The target is the bacterial ComA operon protein 2.

Target sequence: MTHLLETFEMSIDHQEDGLVVISMPVTDKVKQPFGYLHGGASIALGETACSLGSANLIDTTKFIPLGLEMNANHIHSAKDGRVTATAEIIHQGKSTHVWDIKIKNDKEQLITVMRGTVAIKPLK

Starting nanobody, numbered sequentially along the chain: QVQLVESGGGLVQAEGSLRLSCLVSGDISDFPILGWYRQAPGKQREFVARINWSGRTRYADSVRGRFTISKDNSKKTLYLQMGSLQPEDTAVYYCRLISARSYWGQGTQVTVSS

Backbone model:
Amino acid sequence: MTHLLETFEMSIDHQEDGLVVISMPVTDKVKQPFGYLHGGASIALGETACSLGSANLIDTTKFIPLGLEMNANHIHSAKDGRVTATAEIIHQGKSTHVWDIKIKNDKEQLITVMRGTVAIKPLK
Amino acid sequence: QVQLVESGGGLVQAEGSLRLSCLVSGDISDFPILGWYRQAPGKQREFVARINWSGRTRYADSVRGRFTISKDNSKKTLYLQMGSLQPEDTAVYYCRLISARSYWGQGTQVTVSS
Repeated sequence: MTHLLETFEMSIDHQEDGLVVISMPVTDKVKQPFGYLHGGASIALGETACSLGSANLIDTTKFIPLGLEMNANHIHSAKDGRVTATAEIIHQGKSTHVWDIKIKNDKEQLITVMRGTVAIKPLK
Repeated sequence: QVQLVESGGGLVQAEGSLRLSCLVSGDISDFPILGWYRQAPGKQREFVARINWSGRTRYADSVRGRFTISKDNSKKTLYLQMGSLQPEDTAVYYCRLISARSYWGQGTQVTVSS
């Protein structure tokens, strides 16, 4: 079974408690019809970053992290190279985690700013 | 394009204190995350502490309560105040800027004698 991370060719570049760095190439699969990186693909990268970050902070034998809300503002476009999401946790609650996410291109230009809320739900 | 230079390492007795500095120069992007990492002989480099652009900090469990990370934006300097030092804190300490590219300093040696 192919997952979105594989389809978008996402690479996990760094993980530590409360911080995830994940990137993907700007391939045709993630572009909108005018040839620029699709804003929804950027949001998918950011949501993946914070979902992985929450999974690393919980006991996944008992809980599952699920995206609850993602807010994004797209600042600059991209049409090639790689884009990198850096997700840093703002709030680690019992049932919710809130993440601050910045997405940048290879020139360190800001592509997207995000706030992500991840629900921490029991597996039962 | 970005350079990080650590200083302030040295030999210190157990229970002692030391302050590390990291001078950051070059074209720093918006919203930087800066951190300290360390590598003891024969071990992998490990996270110590980090601070983001808004001043939020995070620490490894092994140093929480003993170490304090801070920065001075006007001096472009990242600091690590290390207290209650123990021999197991002996390592080369590296500062790092975390962004789309990761930048590392060359490291400063900290040796804690018993």

All structures and effects on binding described here are computed predictions rather than measurements.

## Candidate 1: position 29

Taken on its own, Ser29→Arg in CDR1 appears neutral for predicted binding. The serine hydrogen-bonds to the target's Lys104 and Glu108, whereas arginine only rests against Glu108. The binder's Ser99 picks up a bond to Lys104, which may compensate. The starting design remains the baseline.

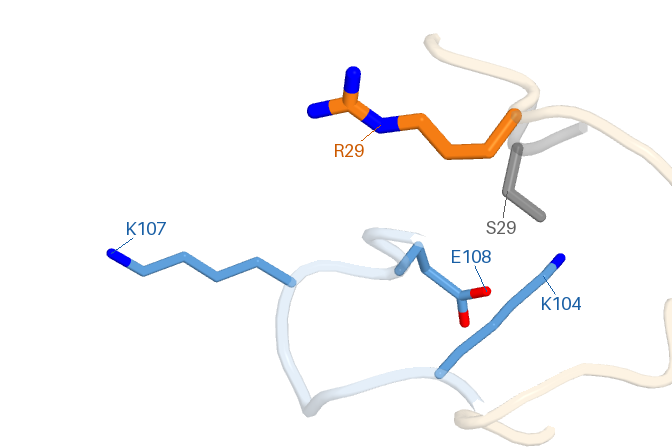
Ser29→Arg near target Lys104 and Glu108, with the old side chain gray, the new one orange and target residues blue. Throughout, dashed lines are the polar contacts of just the one model drawn; the description keeps to bonds found in a majority of the models.

## Candidate 2: positions 56 and 100

Once Arg56→Val/Ala100→Phe is in place, the binder is predicted to bind more loosely. In CDR2, Arg56 had a salt bridge to target Glu88, while Ala100 in CDR3 grazed target Thr84 and Glu108. The variant cannot be placed reliably, so neither substitution can be singled out, and both are dropped.

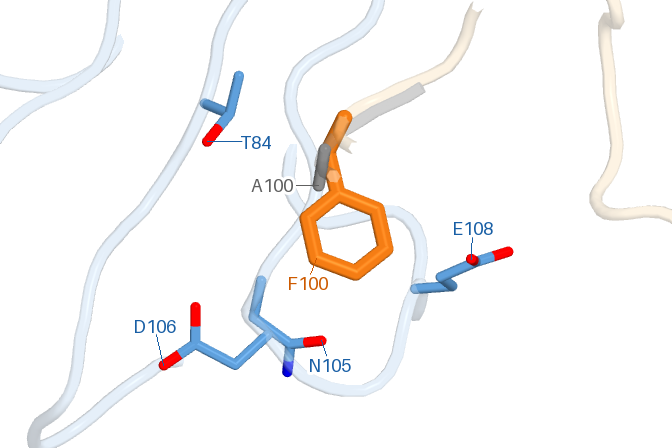
Ala100→Phe near target Thr84, Asn105, Asp106 and Glu108.

## Candidate 3: position 101

With Arg101→Thr in CDR3, the modeled grip is about the same. The arginine only brushes target Asp106 and Glu108, so little seems lost when threonine makes no lasting contact. The baseline stays.

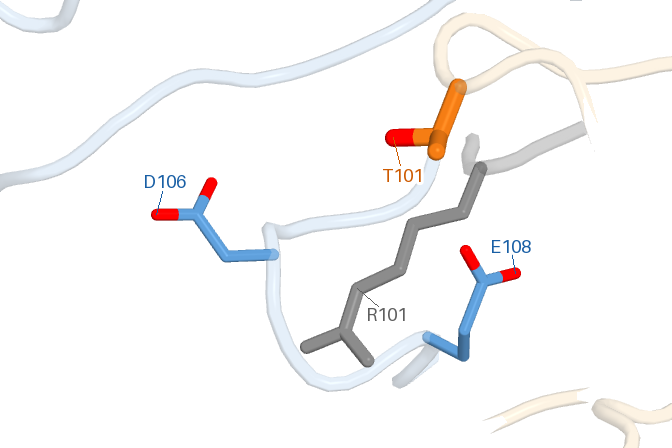
Arg101→Thr near target Asp106 and Glu108.

## Candidate 4: position 96

For Arg96→Met in CDR3, predicted binding is essentially unchanged. Methionine gives up the arginine's hydrogen bond and packing with target His14, and some CDR1 contacts disappear. New packing may offset this, with the binder's Ile98 against His14, and its Pro32 and Ile33 against target Thr86 and Leu19. Arg96 is retained.

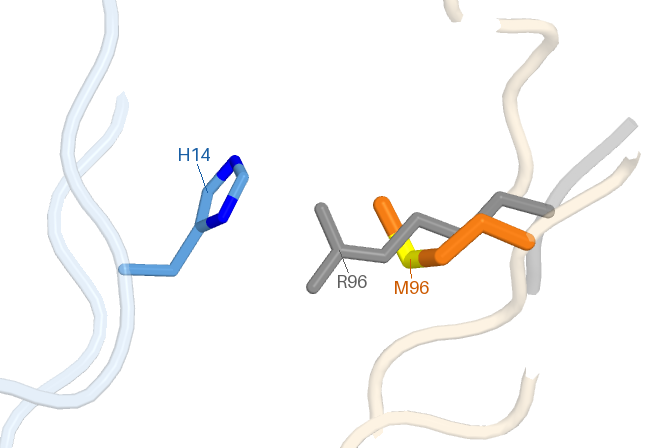
Arg96→Met near target His14.

## Candidate 5: position 31

Here we model Phe31→His in CDR1, and it appears to enhance binding greatly. Phenylalanine lies against target Lys102 and Leu110, and the smaller, more polar histidine keeps only Lys102. That hardly explains the gain, which may arise elsewhere: the binder's Trp53 now hydrogen-bonds to target Asp100, and its Arg50 packs against target Glu88. This becomes the baseline.

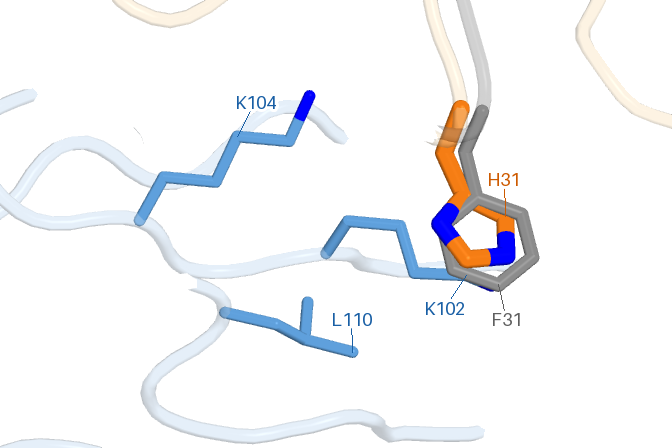
Phe31→His near target Lys102, Lys104 and Leu110.

## Candidate 6: positions 29 and 56

Ser29→Leu/Arg56→Leu leaves the nanobody a stronger predicted binder. Leu29 loses the serine's hydrogen bonds but still leans on target Glu108. In this baseline Arg56 lies against target Ile90, a hydrophobic neighbor that plausibly suits leucine better.

The binder also gains a salt bridge from Arg58 to target Asp17, and hydrogen bonds from Tyr103 to Glu108 and from Arg101 to the backbone of target Asp106. The credit cannot be divided, and both leucines enter the baseline.

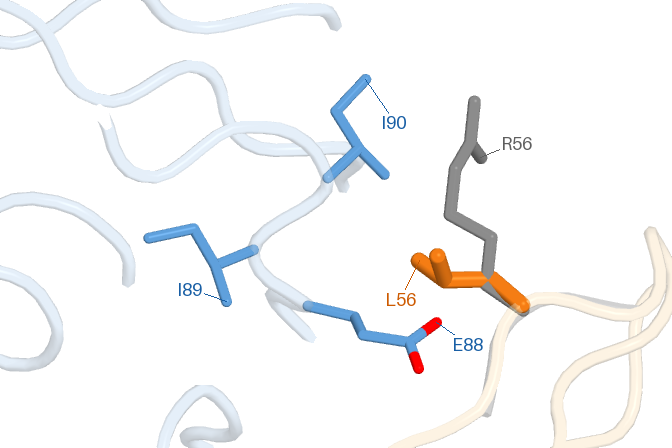
Arg56→Leu near target Glu88, Ile89 and Ile90.

## Candidate 7: position 99

By itself, Ser99→Gln in CDR3 is predicted to disfavor binding strongly. Serine hydrogen-bonds to target Lys104 and Glu108, which glutamine merely skims, and the bonds from the binder's Arg101 and Tyr103 go too. The longer side chain probably cannot place its polar end where the hydroxyl sits. Serine stays.

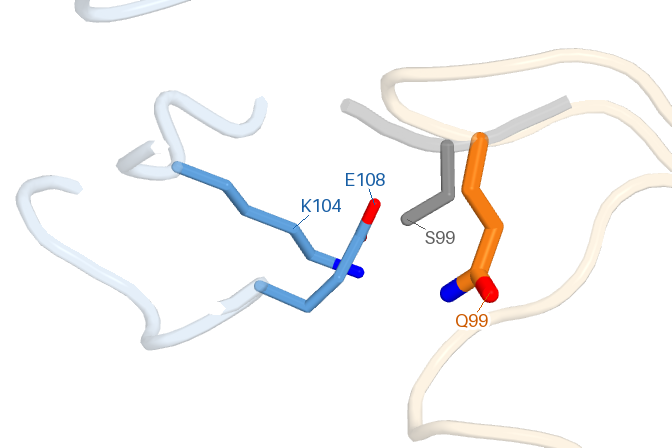
Ser99→Gln near target Lys104 and Glu108.

## Candidate 8: position 96

Once Arg96→His is made, modeled binding is looser. In this baseline the arginine both bonds to target His14 and forms a salt bridge with target Glu16. Histidine, shorter and mostly uncharged, scarcely reaches His14, and the binder's Tyr37 and Ile98 contact it instead. The lost salt bridge, absent when methionine was tried, may explain the different result. The baseline holds.

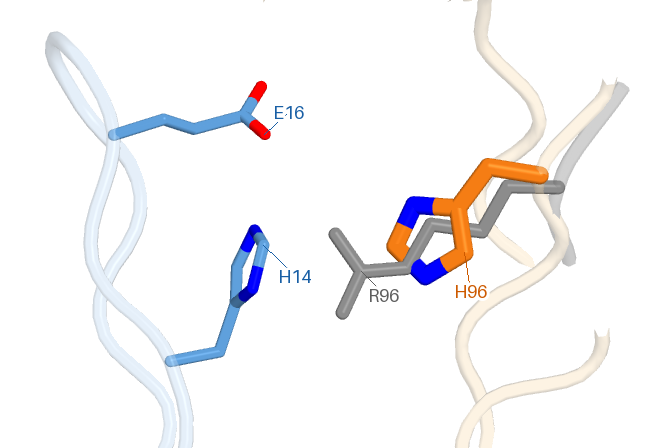
Arg96→His near target His14 and Glu16.

## Candidate 9: positions 30 and 100

With Asp30→Asn/Ala100→Tyr, the predicted grip is far worse. Binder residue 30, in CDR1, keeps its backbone hydrogen bond to target Lys104. Tyrosine spreads across target Asn105, Asp106 and Glu108, but loses the alanine's backbone bond to Glu108, and the binder's Arg101 lets go of Asp106. Neither substitution is kept.

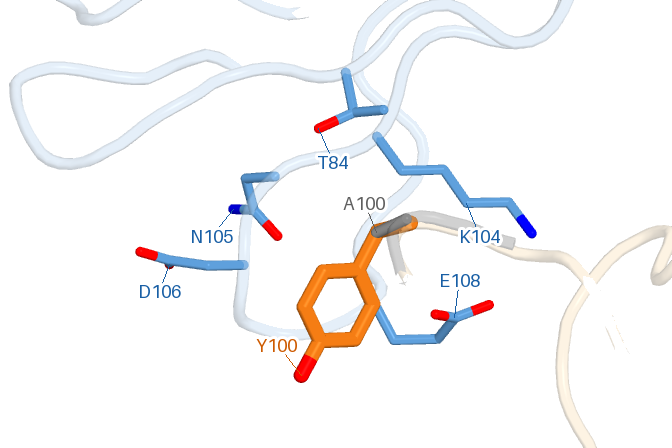
Ala100→Tyr near target Asn105, Asp106 and Glu108.

## Candidate 10: position 100

For Ala100→Lys, predicted binding is greatly weakened. Alanine sits against target Glu108 and bonds to it through the backbone. A positive charge might seem to suit this acidic loop, but the variant has no dependable binding position. Poor accommodation of a long side chain is a tentative explanation, and alanine stays.

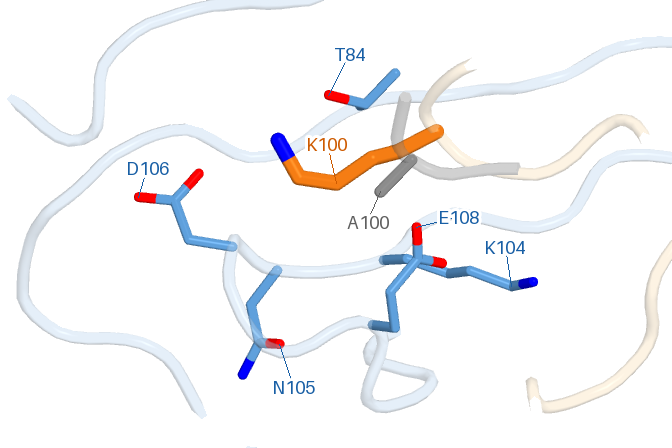
Ala100→Lys near target Asn105, Asp106 and Glu108.

## Candidate 11: position 100

Modeled alone, Ala100→Tyr appears to impair binding. Tyrosine again covers target Asn105, Asp106 and Glu108, now bonding to the Asp106 backbone. That seems insufficient to replace the lost bonds from binder residue 100 to Glu108 and from Arg101 to Asp106, and the baseline stands.

The penalty is milder than in candidate 9, suggesting that Asp30→Asn added harm there, perhaps by removing a negative charge near target Lys104.

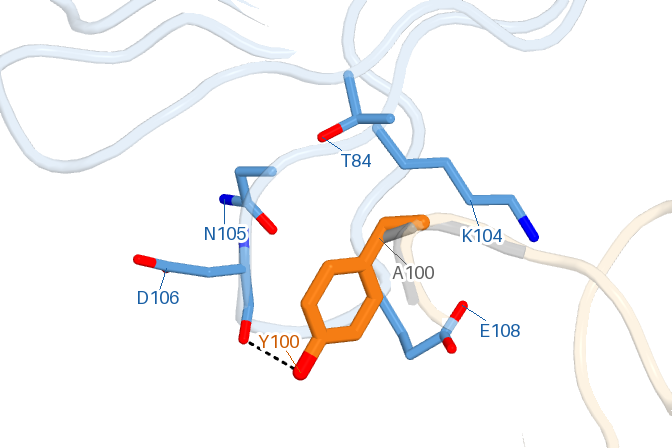
Ala100→Tyr near target Lys104, Asn105, Asp106 and Glu108.

## Candidate 12: positions 52 and 99

Asn52→Ser/Ser99→Thr leaves a much weaker predicted binder. Asn52 in CDR2 hydrogen-bonds to target Glu88, which the shorter serine hardly reaches. Threonine keeps a hydroxyl at 99 yet loses the bonds to target Lys104 and Glu108, possibly because its branch changes the fit. The binder's Tyr103 also releases Glu108. Either substitution could be responsible, and both are discarded.

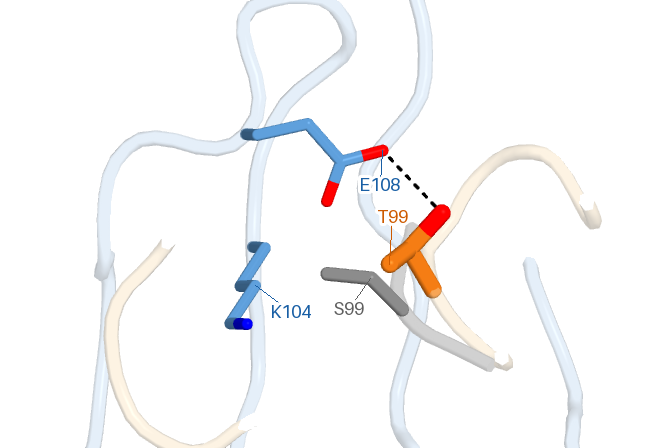
Ser99→Thr near target Lys104 and Glu108.

## Candidate 13: position 31

Taken alone, His31→Phe appears to favor binding in the model. The ring keeps target Lys102 and regains Leu110, a natural hydrophobic partner, although the binder's Arg101 loses its bond to target Asp106. This reverses candidate 5, but with Leu29 and Leu56 now present, so the preference at 31 seems to depend on the rest of the binder. The variant becomes the baseline.

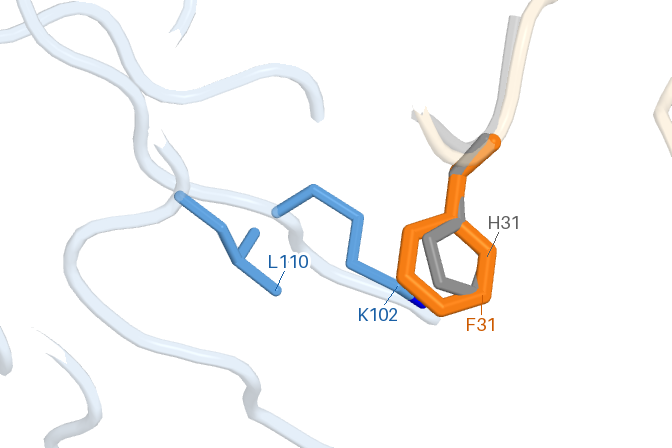
His31→Phe near target Lys102 and Leu110.

## Candidate 14: positions 29 and 50

Once Leu29→Tyr/Arg50→Ala is introduced, the binder is expected to bind far more loosely. Leu29 rested on target Glu108. Arg50 in CDR2 formed salt bridges with target Glu16 and Glu88, bonded to the Asp17 backbone and lay against Leu19. The variant has no trustworthy placement. Losing the arginine is the likelier cause, though tyrosine may contribute, and the baseline is unchanged.

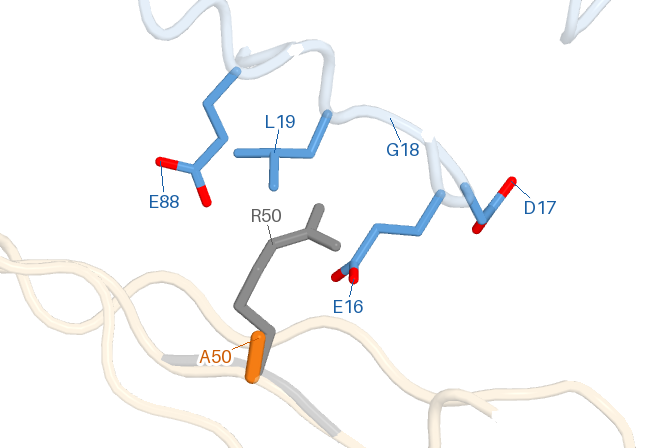
Arg50→Ala near target Glu16, Asp17, Leu19 and Glu88, with the variant laid onto the earlier design's pose.

## Candidate 15: positions 56 and 58

With Leu56→Ile/Arg58→Phe in CDR2, the modeled grip is worse. Isoleucine preserves the contact with target Ile90. Phenylalanine trades the arginine's salt bridge to target Asp17 and hydrogen bond to Gln92 for packing against Ile89. That trade looks costly, though it is not tested separately, and neither substitution is carried forward.

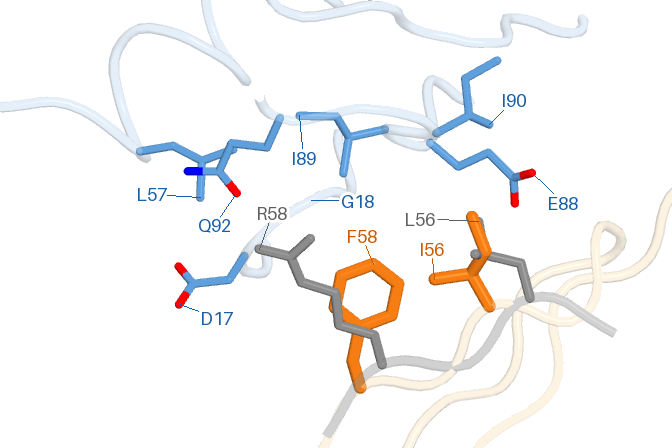
Leu56→Ile/Arg58→Phe near target Asp17, Ile89, Ile90 and Gln92.

## Candidate 16: positions 31 and 52

For Phe31→Trp/Asn52→His, predicted binding is weakened. Tryptophan adds target Val113 to the Lys102 and Leu110 contacts. Histidine touches target Glu88, Ile90 and Asp100, hydrogen-bonding to Asp100 instead of Glu88. These broader contacts do not readily explain the decline, although the lost Glu88 bond may matter. The baseline stays.

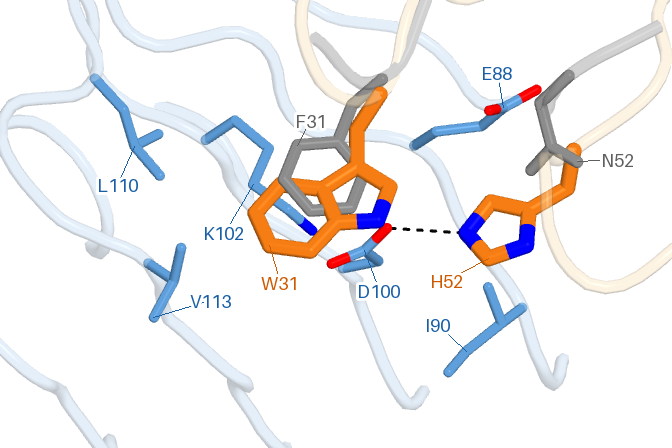
Phe31→Trp/Asn52→His near target Glu88, Asp100, Lys102, Leu110 and Val113.

## Candidate 17: positions 31 and 99

Modeling Phe31→Tyr/Ser99→Arg suggests severely impaired binding. Tyrosine keeps target Lys102 but loses Leu110. Arginine forms a salt bridge with target Glu108 in place of serine's hydrogen bonds to Lys104 and Glu108. The binder's Ala100 also loses its bond to Glu108, and Arg58 its bridge to target Asp17. The result fits a need for serine at 99, without isolating it, and the pair is dropped.

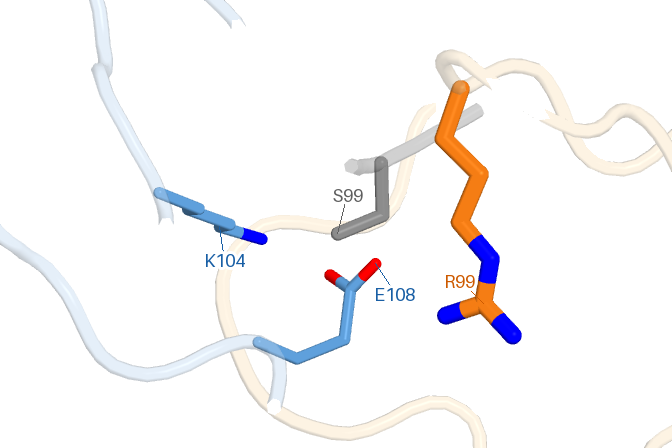
Ser99→Arg near target Lys104 and Glu108.

## The best design and what the target favors

Candidate 13 is the best overall, with a confidently modeled interface and far better predicted binding than the start. Since Phe31 is restored, it differs only by Ser29→Leu/Arg56→Leu.

Final sequence: QVQLVESGGGLVQAEGSLRLSCLVSGDILDFPILGWYRQAPGKQREFVARINWSGLTRYADSVRGRFTISKDNSKKTLYLQMGSLQPEDTAVYYCRLISARSYWGQGTQVTVSS

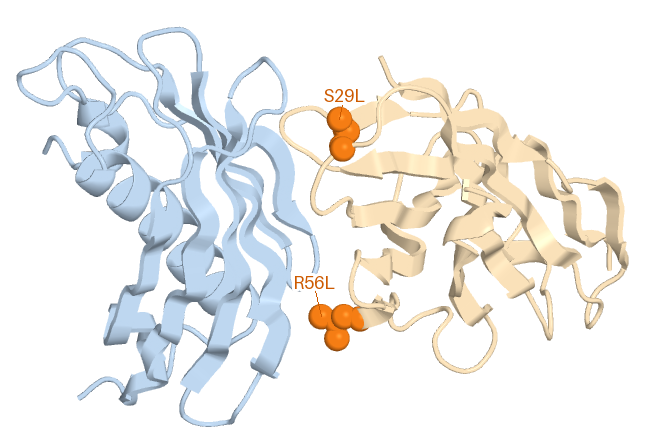
The whole final complex, with the target pale blue, the binder pale orange and side chains that differ from the start as orange spheres.

The predictions favor long, positive side chains facing the target's acidic strands and adjoining loop: binder Arg50 between Glu16 and Glu88, Arg58 at Asp17 and Gln92, and Arg96 near His14 and Glu16, although methionine was tolerated there early on. The binder's Asn52 and framework Tyr37 add hydrogen bonds to Glu88 and Glu16, respectively.

At target Lys104 and Glu108, the predictions favor small CDR3 residues. Ser99 bonds to both, while the backbones of Ala100 and Arg101 and the side chain of Tyr103 hold Glu108. The binder's Asp30 also seems worth keeping beside Lys104.

Moderately sized hydrophobic residues complete the modeled interface: binder Leu56 on target Ile90, Ile98 on Leu19, Leu29 against Glu108 and, with Leu29 and Leu56 present, Phe31 on Lys102 and Leu110.

The predictions argue against enlarging binder positions 99 or 100, even with a charge complementary to Glu108. Less firmly, since those substitutions came in pairs, they disfavor replacing Arg50, Asn52 or Arg58. Extra contact that displaces an existing hydrogen bond or salt bridge generally does not improve predicted binding here.